Antibody variants against a helical site on a Pseudomonas peptidase

A binder for this site has to cover a greasy patch that lies among charged side chains. The target, a peptidase from Pseudomonas or possibly one domain of it, presents helices on which leucine, methionine and phenylalanine mingle with acids and bases. Burying the nonpolar groups is generally favorable, but any charge that loses its water in the process needs a partner.

Target sequence: MALNKPNQELRRDLIAAAFDLEEAALEMFRVAKQRGDTELLEAMRTIEKLHEQADRLTAYADEVKAARITRAKAE

Starting antibody Fv: VH: QVQLVQSGAEVKKPGASVKVSCKASGYLPDITFINWMRQAPGQGLEWMGWILLVPGITKYADKFQGRVTFTLDTSISTAYMELSRLRSDDTAVYYCARLDFFIGYLDYWGQGTLVTVSS VL: DVVMTQSPLSLPVTLGQPASISCRSSQSSVNDGLMAKVHWYLQKPGQSPQLLIYKLSNRASGVPDRFSGSGSGTDFTLKISRVEAEDVGVYYCMQNSLEQITFGQGTKLEIK

Folding the sequences together gives this model.
């Protein structure tokens, strides 16, 4: 069954946000790697948290697809 | 397909060192660790530490700090674990295993290397 | 330091009966309610460990659906709905962080 438009948009937005977080995490790794071992290890703690949030957003998108999370809109 | 192939069994005397190799074939993700574990006969799995393949940063479990060294030869896609000042209670099967930072679990394991330390 | 504590350490089971293995973390940081950094491995006799369940409840590829994982707070459970002969081995729970990987002590499952 296809999602209605509000839920298609919700799912799309969650996936896009997750993708943006993953891209930011990889860029942080690349930049921190150039700064030295101590700064890389500190950055990896933040990178891990960003990835965890991206995974969470992806899981929510899957719940929207399965209709366990829904958005109601007028009109 | 990713595969980790370890060097063969070794017999050592107390006080010696051992160096176990772990050759990786196949694709490695951008942020990859090689982790080292050991398992004494009849005992559980014990984590020894990791090496982050790029740029080669290491972390050692406290129990092994000062006795273990992890190194890489990237030209042959091989990680090494060297354990020094061996004791009889270092007799164990030693494993390498891959961890992709983002996946967060050990997905590919080497076949294990038996190291026997005896007088 | 995160300590993972398993029980029981020895689990004799009759073929076809259910089995349950508990794992407790010393720190709540391993679980955020949707995703936990807790994984389960099976080491069959003479083999390297193999992944069964990752991130609390996700079955690895090829793992039968009679295996399931769950958890709340710091308490995690692996269940086998009907034990088969191929399930014999040692089961480990595991947590992963940049600071360390920690395994439980292992639960040896045997057919009685």
């Amino acid at each position: 069954m296809a999602l209605n438009k509000p839920n298609q948009e919700l799912r799309r937005d969650l996936i896009a946000a997750a993708f943006d977080l993953e891209e930011a995490a990889l860029e942080m790794f690349r930049v921190a790697k150039q700064r030295g071992d101590t700064e890389l290890l500190e950055a990896m703690r933040t990178i891990e948290k960003l990835h965890e949030q991206a995974d969470r957003l992806t899981a929510y998108a899957d719940e929207v697809k399965a209709a366990r999370i829904t958005r109601a809109k007028a009109e | 397909q990713v595969q980790l192939v370890q060097s063969g069994a070794e017999v050592k005397k107390p006080g010696a060192s051992v160096k176990v190799s772990c050759k990786a074939s196949g694709y490695l993700p951008d942020i990859t660790f090689i982790n080292w574990m050991r398992q004494a006969p009849g005992q559980g799995l014990e984590w020894m530490g990791w090496i982050l393949l790029v740029p080669g940063i290491t972390k050692y479990a406290d129990k092994f700090q000062g006795r273990v060294t992890f190194t890489l030869d990237t030209s042959i896609s091989t990680a090494y674990m060297e354990l020094s000042r061996l004791r009889s209670d270092d007799t164990a099967v030693y494993y390498c295993a891959r961890l992709d930072f983002f996946i967060g679990y050990l997905d590919y394991w080497g076949q294990g290397t038996l190291v026997t330390v005896s007088s | 330091d995160v300590v993972m504590t398993q029980s029981p350490l020895s689990l004799p089971v009759t073929l076809g009966q259910p089995a349950s293995i508990s794992c407790r973390s010393s720190q709540s940081s391993v679980n955020d309610g949707l995703m936990a950094k807790v994984h389960w491995y099976l080491q069959k006799p003479g083999q390297s460990p193999q992944l069964l369940i990752y991130k609390l409840s996700n079955r690895a590829s090829g793992v039968p659906d009679r295996f399931s994982g769950s958890g709340s707070g710091t308490d995690f459970t692996l269940k086998i709905s009907r034990v088969e002969a191929e399930d014999v081995g040692v089961y480990y729970c595991m947590q992963n962080s940049l600071e360390q990987i920690t395994f439980g002590q292992g639960t040896k499952l045997e057919i009685k």

Numbering runs sequentially along each chain, and residues not marked heavy or light belong to the target. All structures and binding changes here come from a computational model, and none is measured.

In the starting model, the heavy chain covers the nonpolar patch. Heavy F101 and F102 of CDR-H3 meet at target I47, heavy F33 and L52 lie against M44, and heavy I31 rests on F29. The light chain handles the charges, with light K37 paired to E48 and E52, light K55 to D55, and light E99 to R45. Each mutant is made from the best design so far, the incumbent, and compared with it.

The first mutant, heavy F102Y, is predicted to impair binding. The phenylalanine nestles among target A25, L26, I47 and H51, and there is a backbone hydrogen bond with H51. Tyrosine keeps only the packing against H51, and heavy V54 also leaves K33. The added hydroxyl probably fits poorly in these largely nonpolar surroundings.

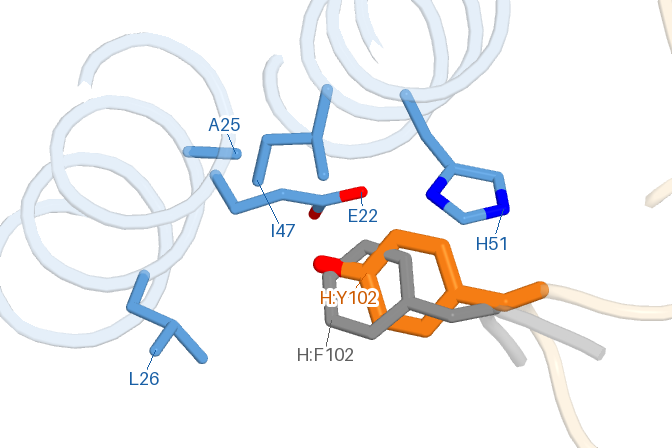
Heavy F102Y, with the old side chain gray, the new one orange, and target E22, A25, L26, I47 and H51 blue. Here and below, any dashes link polar atoms that lie close in one sampled model; some don't hold up in repeat predictions, and the text doesn't count them.

Light K37Y, in CDR-L1, is also predicted to impair binding. The lysine forms salt bridges with target E48 and E52, whereas tyrosine finds no lasting partner. Light L34 picks up E48, but light L98 loses M44. A neutral ring seems a poor substitute for a positive charge facing these acids.

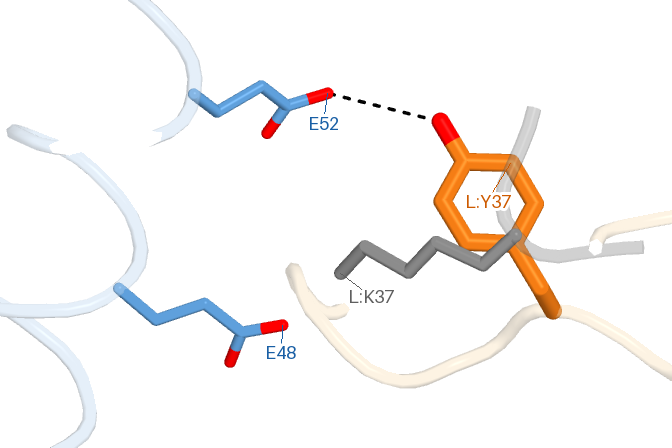
Light K37Y beside target E48 and E52.

With heavy F101R, predicted binding is severely impaired. The original ring lies across target M44, I47 and E48, and the model cannot place the mutant reliably. Burying a charge against methionine and isoleucine would be costly, though there are no trustworthy new contacts to confirm that reading.

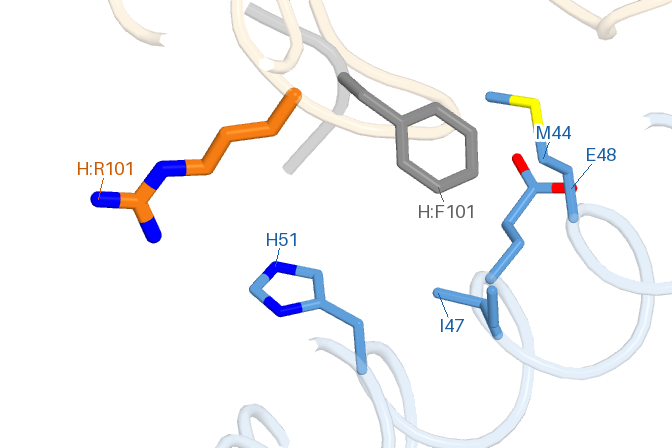
Heavy F101R laid onto the earlier design's pose, with target M44, I47, E48 and H51.

Valine at the same position, heavy F101V, is predicted to impair binding. The pose is again uncertain. Valine is nonpolar but much smaller than phenylalanine, so it may be unable to span the surface from target M44 to E48.

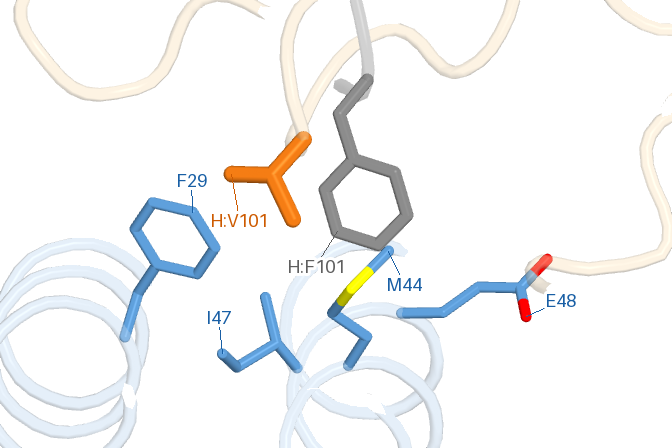
Heavy F101V with target F29, M44, I47 and E48.

Heavy F101I likewise impairs modelled binding and yields no dependable pose. Taken with arginine and valine, it suggests that hydrophobicity alone is insufficient, and that the surface around target M44 and I47 prefers a broad, flat ring. The starting design remains the incumbent.

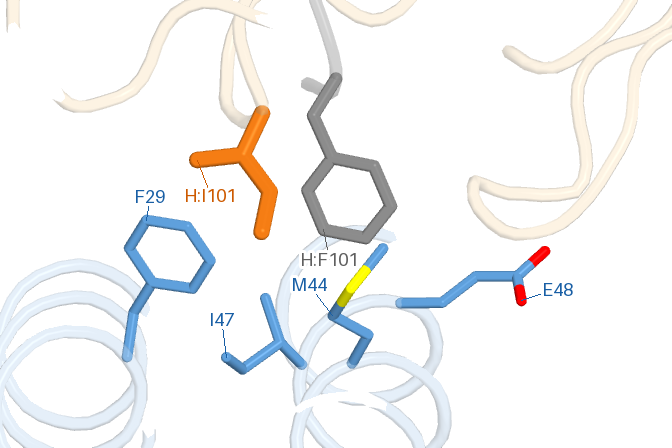
Heavy F101I with target F29, M44, I47 and E48.

In CDR-H1, heavy I31R is predicted to improve binding, and it becomes the incumbent. Arginine rests on target F29 as isoleucine does, and the differences appear around it. Heavy D30 gains a salt bridge to K33, and heavy F101 and F102 both reach F29, at the cost of heavy V54's contact with K33 and the backbone hydrogen bond between heavy F102 and H51. Arginine can lie favorably against an aromatic face, and here it may also help the neighboring loops close around F29.

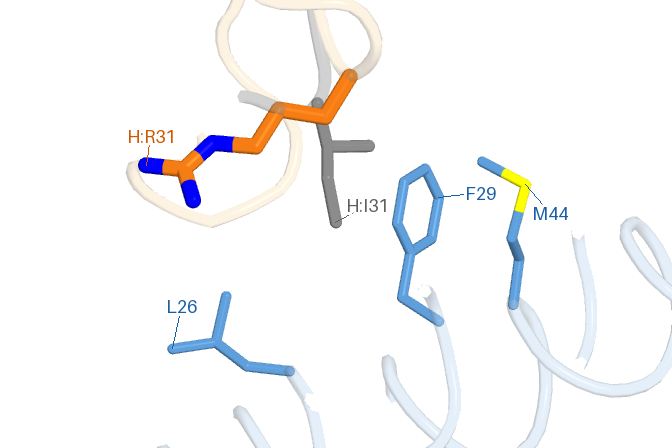
Heavy I31R near target L26, F29 and M44.

Light S97D, in CDR-L3, is predicted to impair binding greatly. The serine only grazes target E48. With aspartate there is a backbone hydrogen bond to R45, but the binder shifts, separating heavy P55 from L40, heavy F102 from F29 and light K37 from its packing against E52. Repulsion between the new acid and E48 could drive that movement, whose cost extends across both chains.

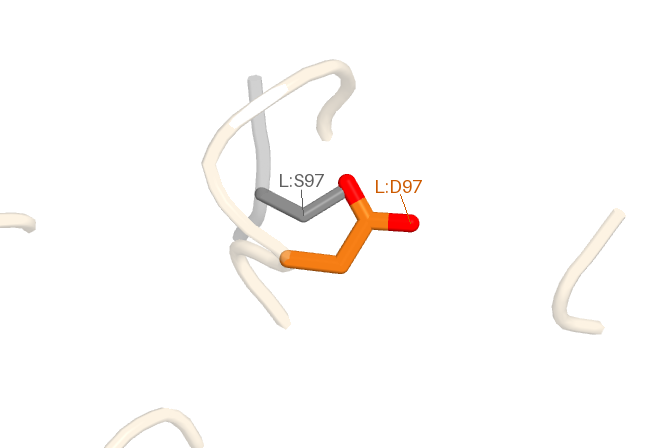
Light S97D, with the old binder laid onto the new pose and no target residue close enough to draw.

Back in CDR-H3, heavy F102V sharply impairs predicted binding. In the incumbent, the ring touches target A25, L26, F29, I47 and H51, of which valine retains just L26 and H51. Heavy I57 gains contact with L40, but that apparently does little to offset an underfilled hydrophobic patch.

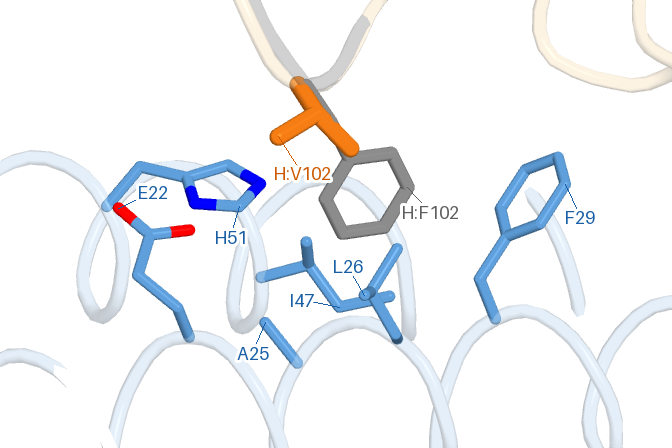
Heavy F102V among target E22, A25, L26, F29, I47 and H51.

Light D32P is predicted to improve binding and is carried forward alongside heavy I31R. The aspartate in CDR-L1 merely brushes target Y60, while proline settles against R56, A59 and Y60, with no contact changes elsewhere. Its nonpolar ring plausibly suits the alanine methyl, the tyrosine ring and the arginine's hydrocarbon stem. It may also stiffen the loop in a useful shape.

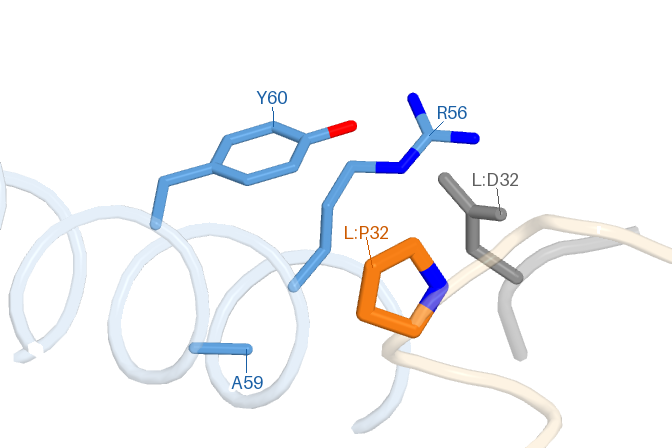
Light D32P beside target R56, A59 and Y60.

For heavy R31E, the prediction is strongly impaired binding. Glutamate still lies against target F29, and the only contact lost is between heavy F102 and I47, which seems little for so large an effect. Charge may account for the rest, since a carboxylate is a poor partner for an aromatic face and now sits next to the acidic heavy D30.

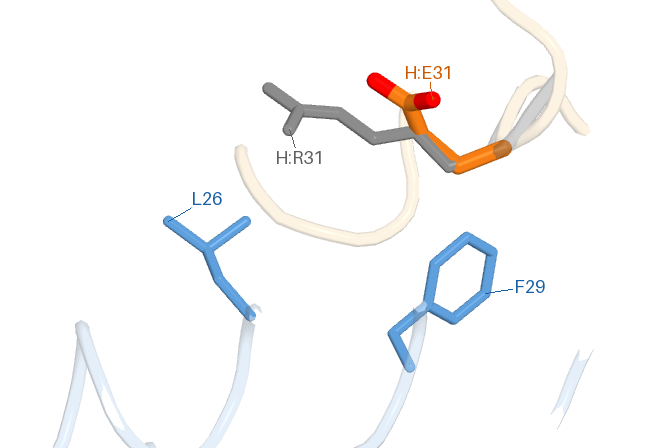
Heavy R31E with target L26 and F29.

In CDR-L2, light K55S is predicted to impair binding severely. The lysine both lies against target D55 and forms a salt bridge with it. Serine is short and uncharged, so loss of that pairing is the likely cause, although the mutant's placement is too uncertain to inspect.

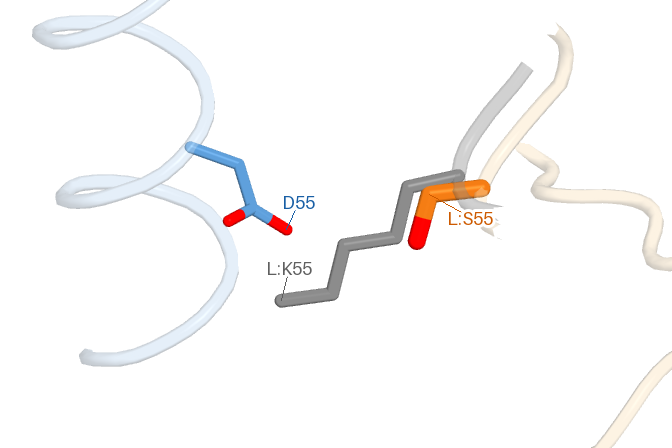
Light K55S and target D55.

Heavy P55S, in CDR-H2, improves predicted binding and joins the incumbent. Proline sits against target L40, whereas serine makes only glancing contact with D37 and L40, so the contacts do not explain the gain. Perhaps the loop relaxes without proline's backbone constraint, or a small polar group is more comfortable near D37.

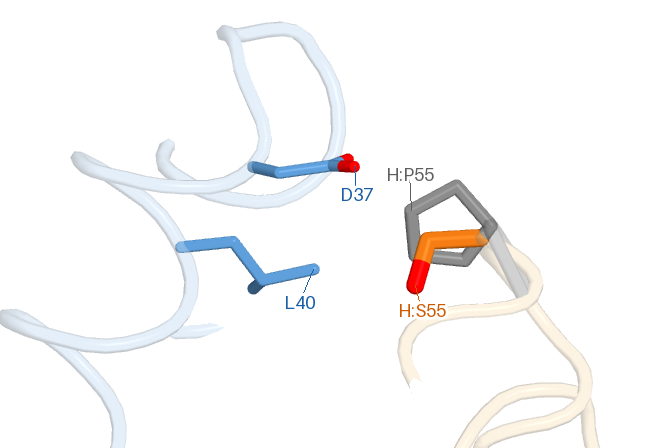
Heavy P55S near target D37 and L40.

Light K55R is predicted to impair binding. Arginine preserves the salt bridge to target D55 but loses lysine's packing against it. The mutant falls behind even though light K37 gains contact with E52 and light E99 gains a salt bridge to R45. Together with the serine result, this suggests that the position needs lysine's shape as well as its charge.

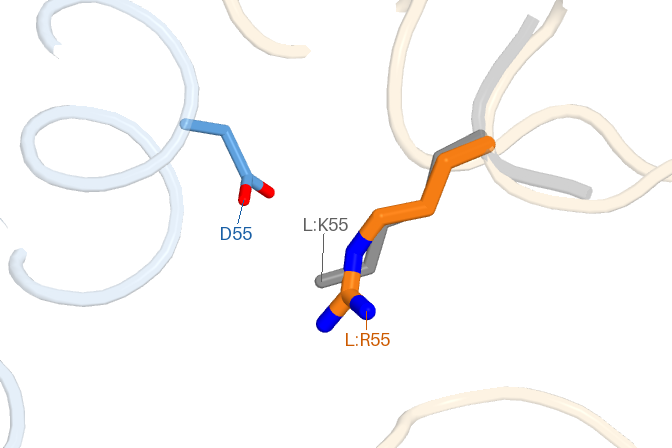
Light K55R and target D55.

Modelled binding is greatly impaired by heavy V54P. Valine leans on target K33, and proline has no stable contact. Across the interface, light N31 loses its hydrogen bond to E52 and its contact with R56, and light K55 no longer packs against D55, although light K37 gains packing and a salt bridge with E52. Proline may distort CDR-H2 enough to alter how the light chain sits.

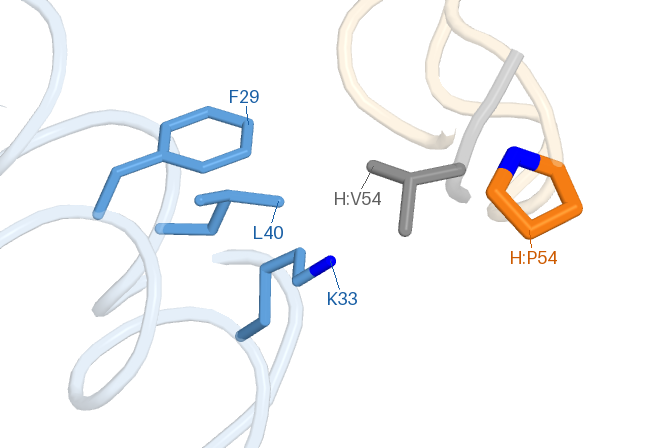
Heavy V54P with target F29, K33 and L40.

Heavy F102W leaves predicted binding about the same, so the incumbent keeps phenylalanine. Tryptophan covers the same target residues, A25, L26, F29, I47 and H51, and adds a hydrogen bond to E22. Next door, heavy F101 trades F29 for E48 and gains a backbone hydrogen bond to H51. There appears to be room for a larger ring provided that, unlike tyrosine, it preserves the packing. The new hydrogen bonds may simply replace ones made with water.

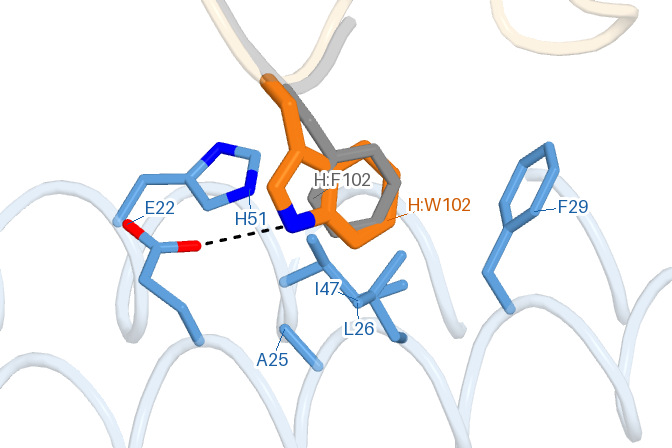
Heavy F102W among target E22, A25, L26, F29, I47 and H51.

Essentially no change in binding is predicted for heavy P29D, and the edit is not kept. Neither proline nor aspartate at this CDR-H1 position engages the target consistently, which probably explains why such different residues are tolerated.

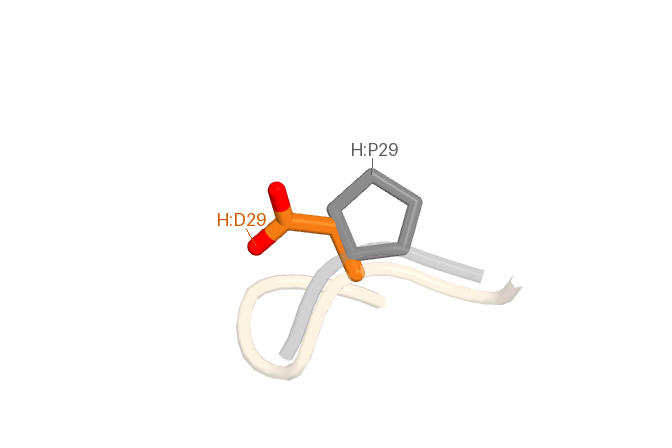
Heavy P29D, with no target residue close enough to draw.

Heavy R31V is predicted to impair binding. Valine maintains contact with target F29, but the packing of heavy V54 against K33 and of light K55 against D55 is lost. Isoleucine, glutamate, valine and arginine all touch F29, so that contact alone cannot rank them. Arginine's advantage presumably comes from its positive charge, its reach, or both.

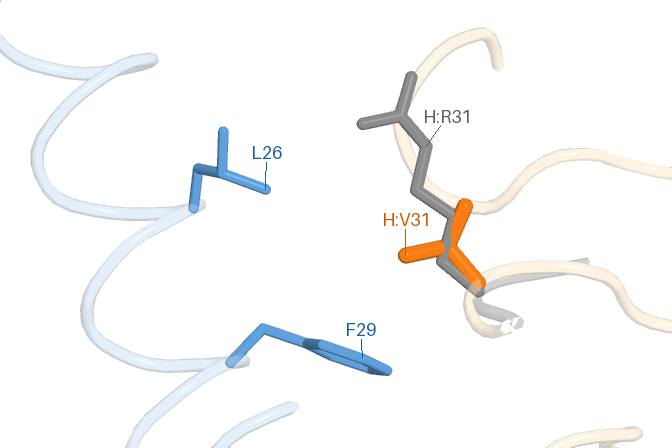
Heavy R31V with target L26 and F29.

Heavy I57R is predicted to impair binding by a wide margin. This CDR-H2 isoleucine lies against target D37 and L41. Arginine keeps only L41 and forms no salt bridge with D37. Heavy V54 gains L40, while heavy F101 loses F29 and light N31 loses its hydrogen bond to E52. The spot seems to favor a compact nonpolar side chain despite the nearby acid.

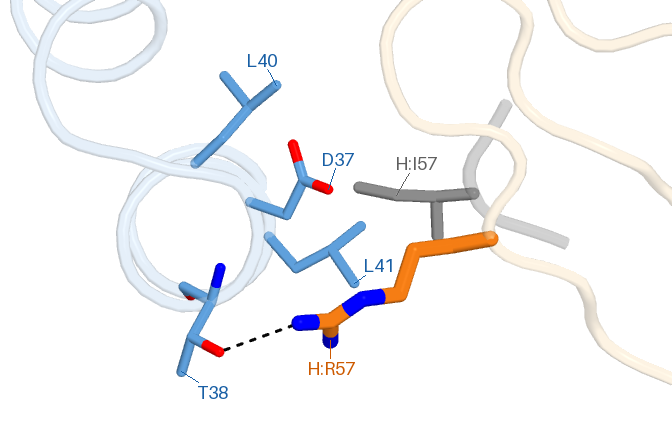
Heavy I57R near target D37, T38, L40 and L41.

The best design overall carries heavy I31R/P55S and light D32P. It is predicted to bind far better than the start, and its interface is modelled with confidence.

Final sequence: VH: QVQLVQSGAEVKKPGASVKVSCKASGYLPDRTFINWMRQAPGQGLEWMGWILLVSGITKYADKFQGRVTFTLDTSISTAYMELSRLRSDDTAVYYCARLDFFIGYLDYWGQGTLVTVSS VL: DVVMTQSPLSLPVTLGQPASISCRSSQSSVNPGLMAKVHWYLQKPGQSPQLLIYKLSNRASGVPDRFSGSGSGTDFTLKISRVEAEDVGVYYCMQNSLEQITFGQGTKLEIK

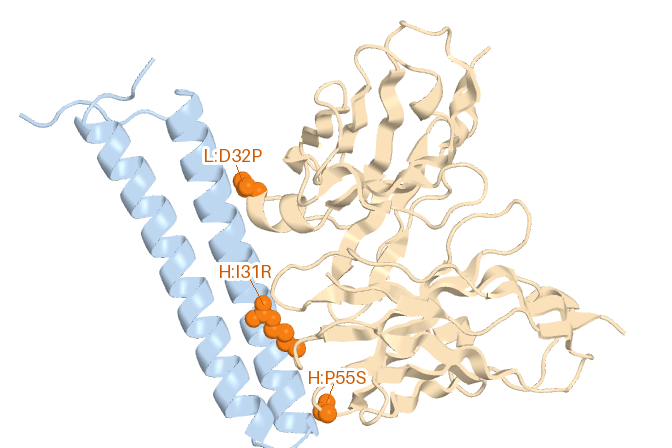
The final complex, with the target pale blue, the binder pale orange and side chains that differ from the start as orange spheres.

The predictions favor an aromatic center over the target's nonpolar patch. Heavy F101 and F102 together cover A25, L26, F29, M44, I47 and H51, supported by heavy F33 and L52 on M44. Phenylalanine is the best of the residues tried at heavy 101, while heavy 102 accepts phenylalanine or tryptophan. Around that center, the model prefers arginine at heavy 31 against F29, with heavy D30 paired to K33, and valine, serine and isoleucine at heavy 54, 55 and 57.

On the light chain, the predictions favor proline at light 32 against R56, A59 and Y60, and lysine at light 55 opposite D55. Lysine also beats tyrosine at light 37, although its salt bridges are not a steady feature of the final model. The things to avoid are smaller aliphatic residues in the aromatic center, tyrosine at heavy 102, arginine at heavy 57 or 101, acids at heavy 31 or light 97, and proline at heavy 54. In these models, an added hydrogen bond or salt bridge is no guarantee of improvement, so each edit is best judged together with the packing it preserves or disturbs across both chains.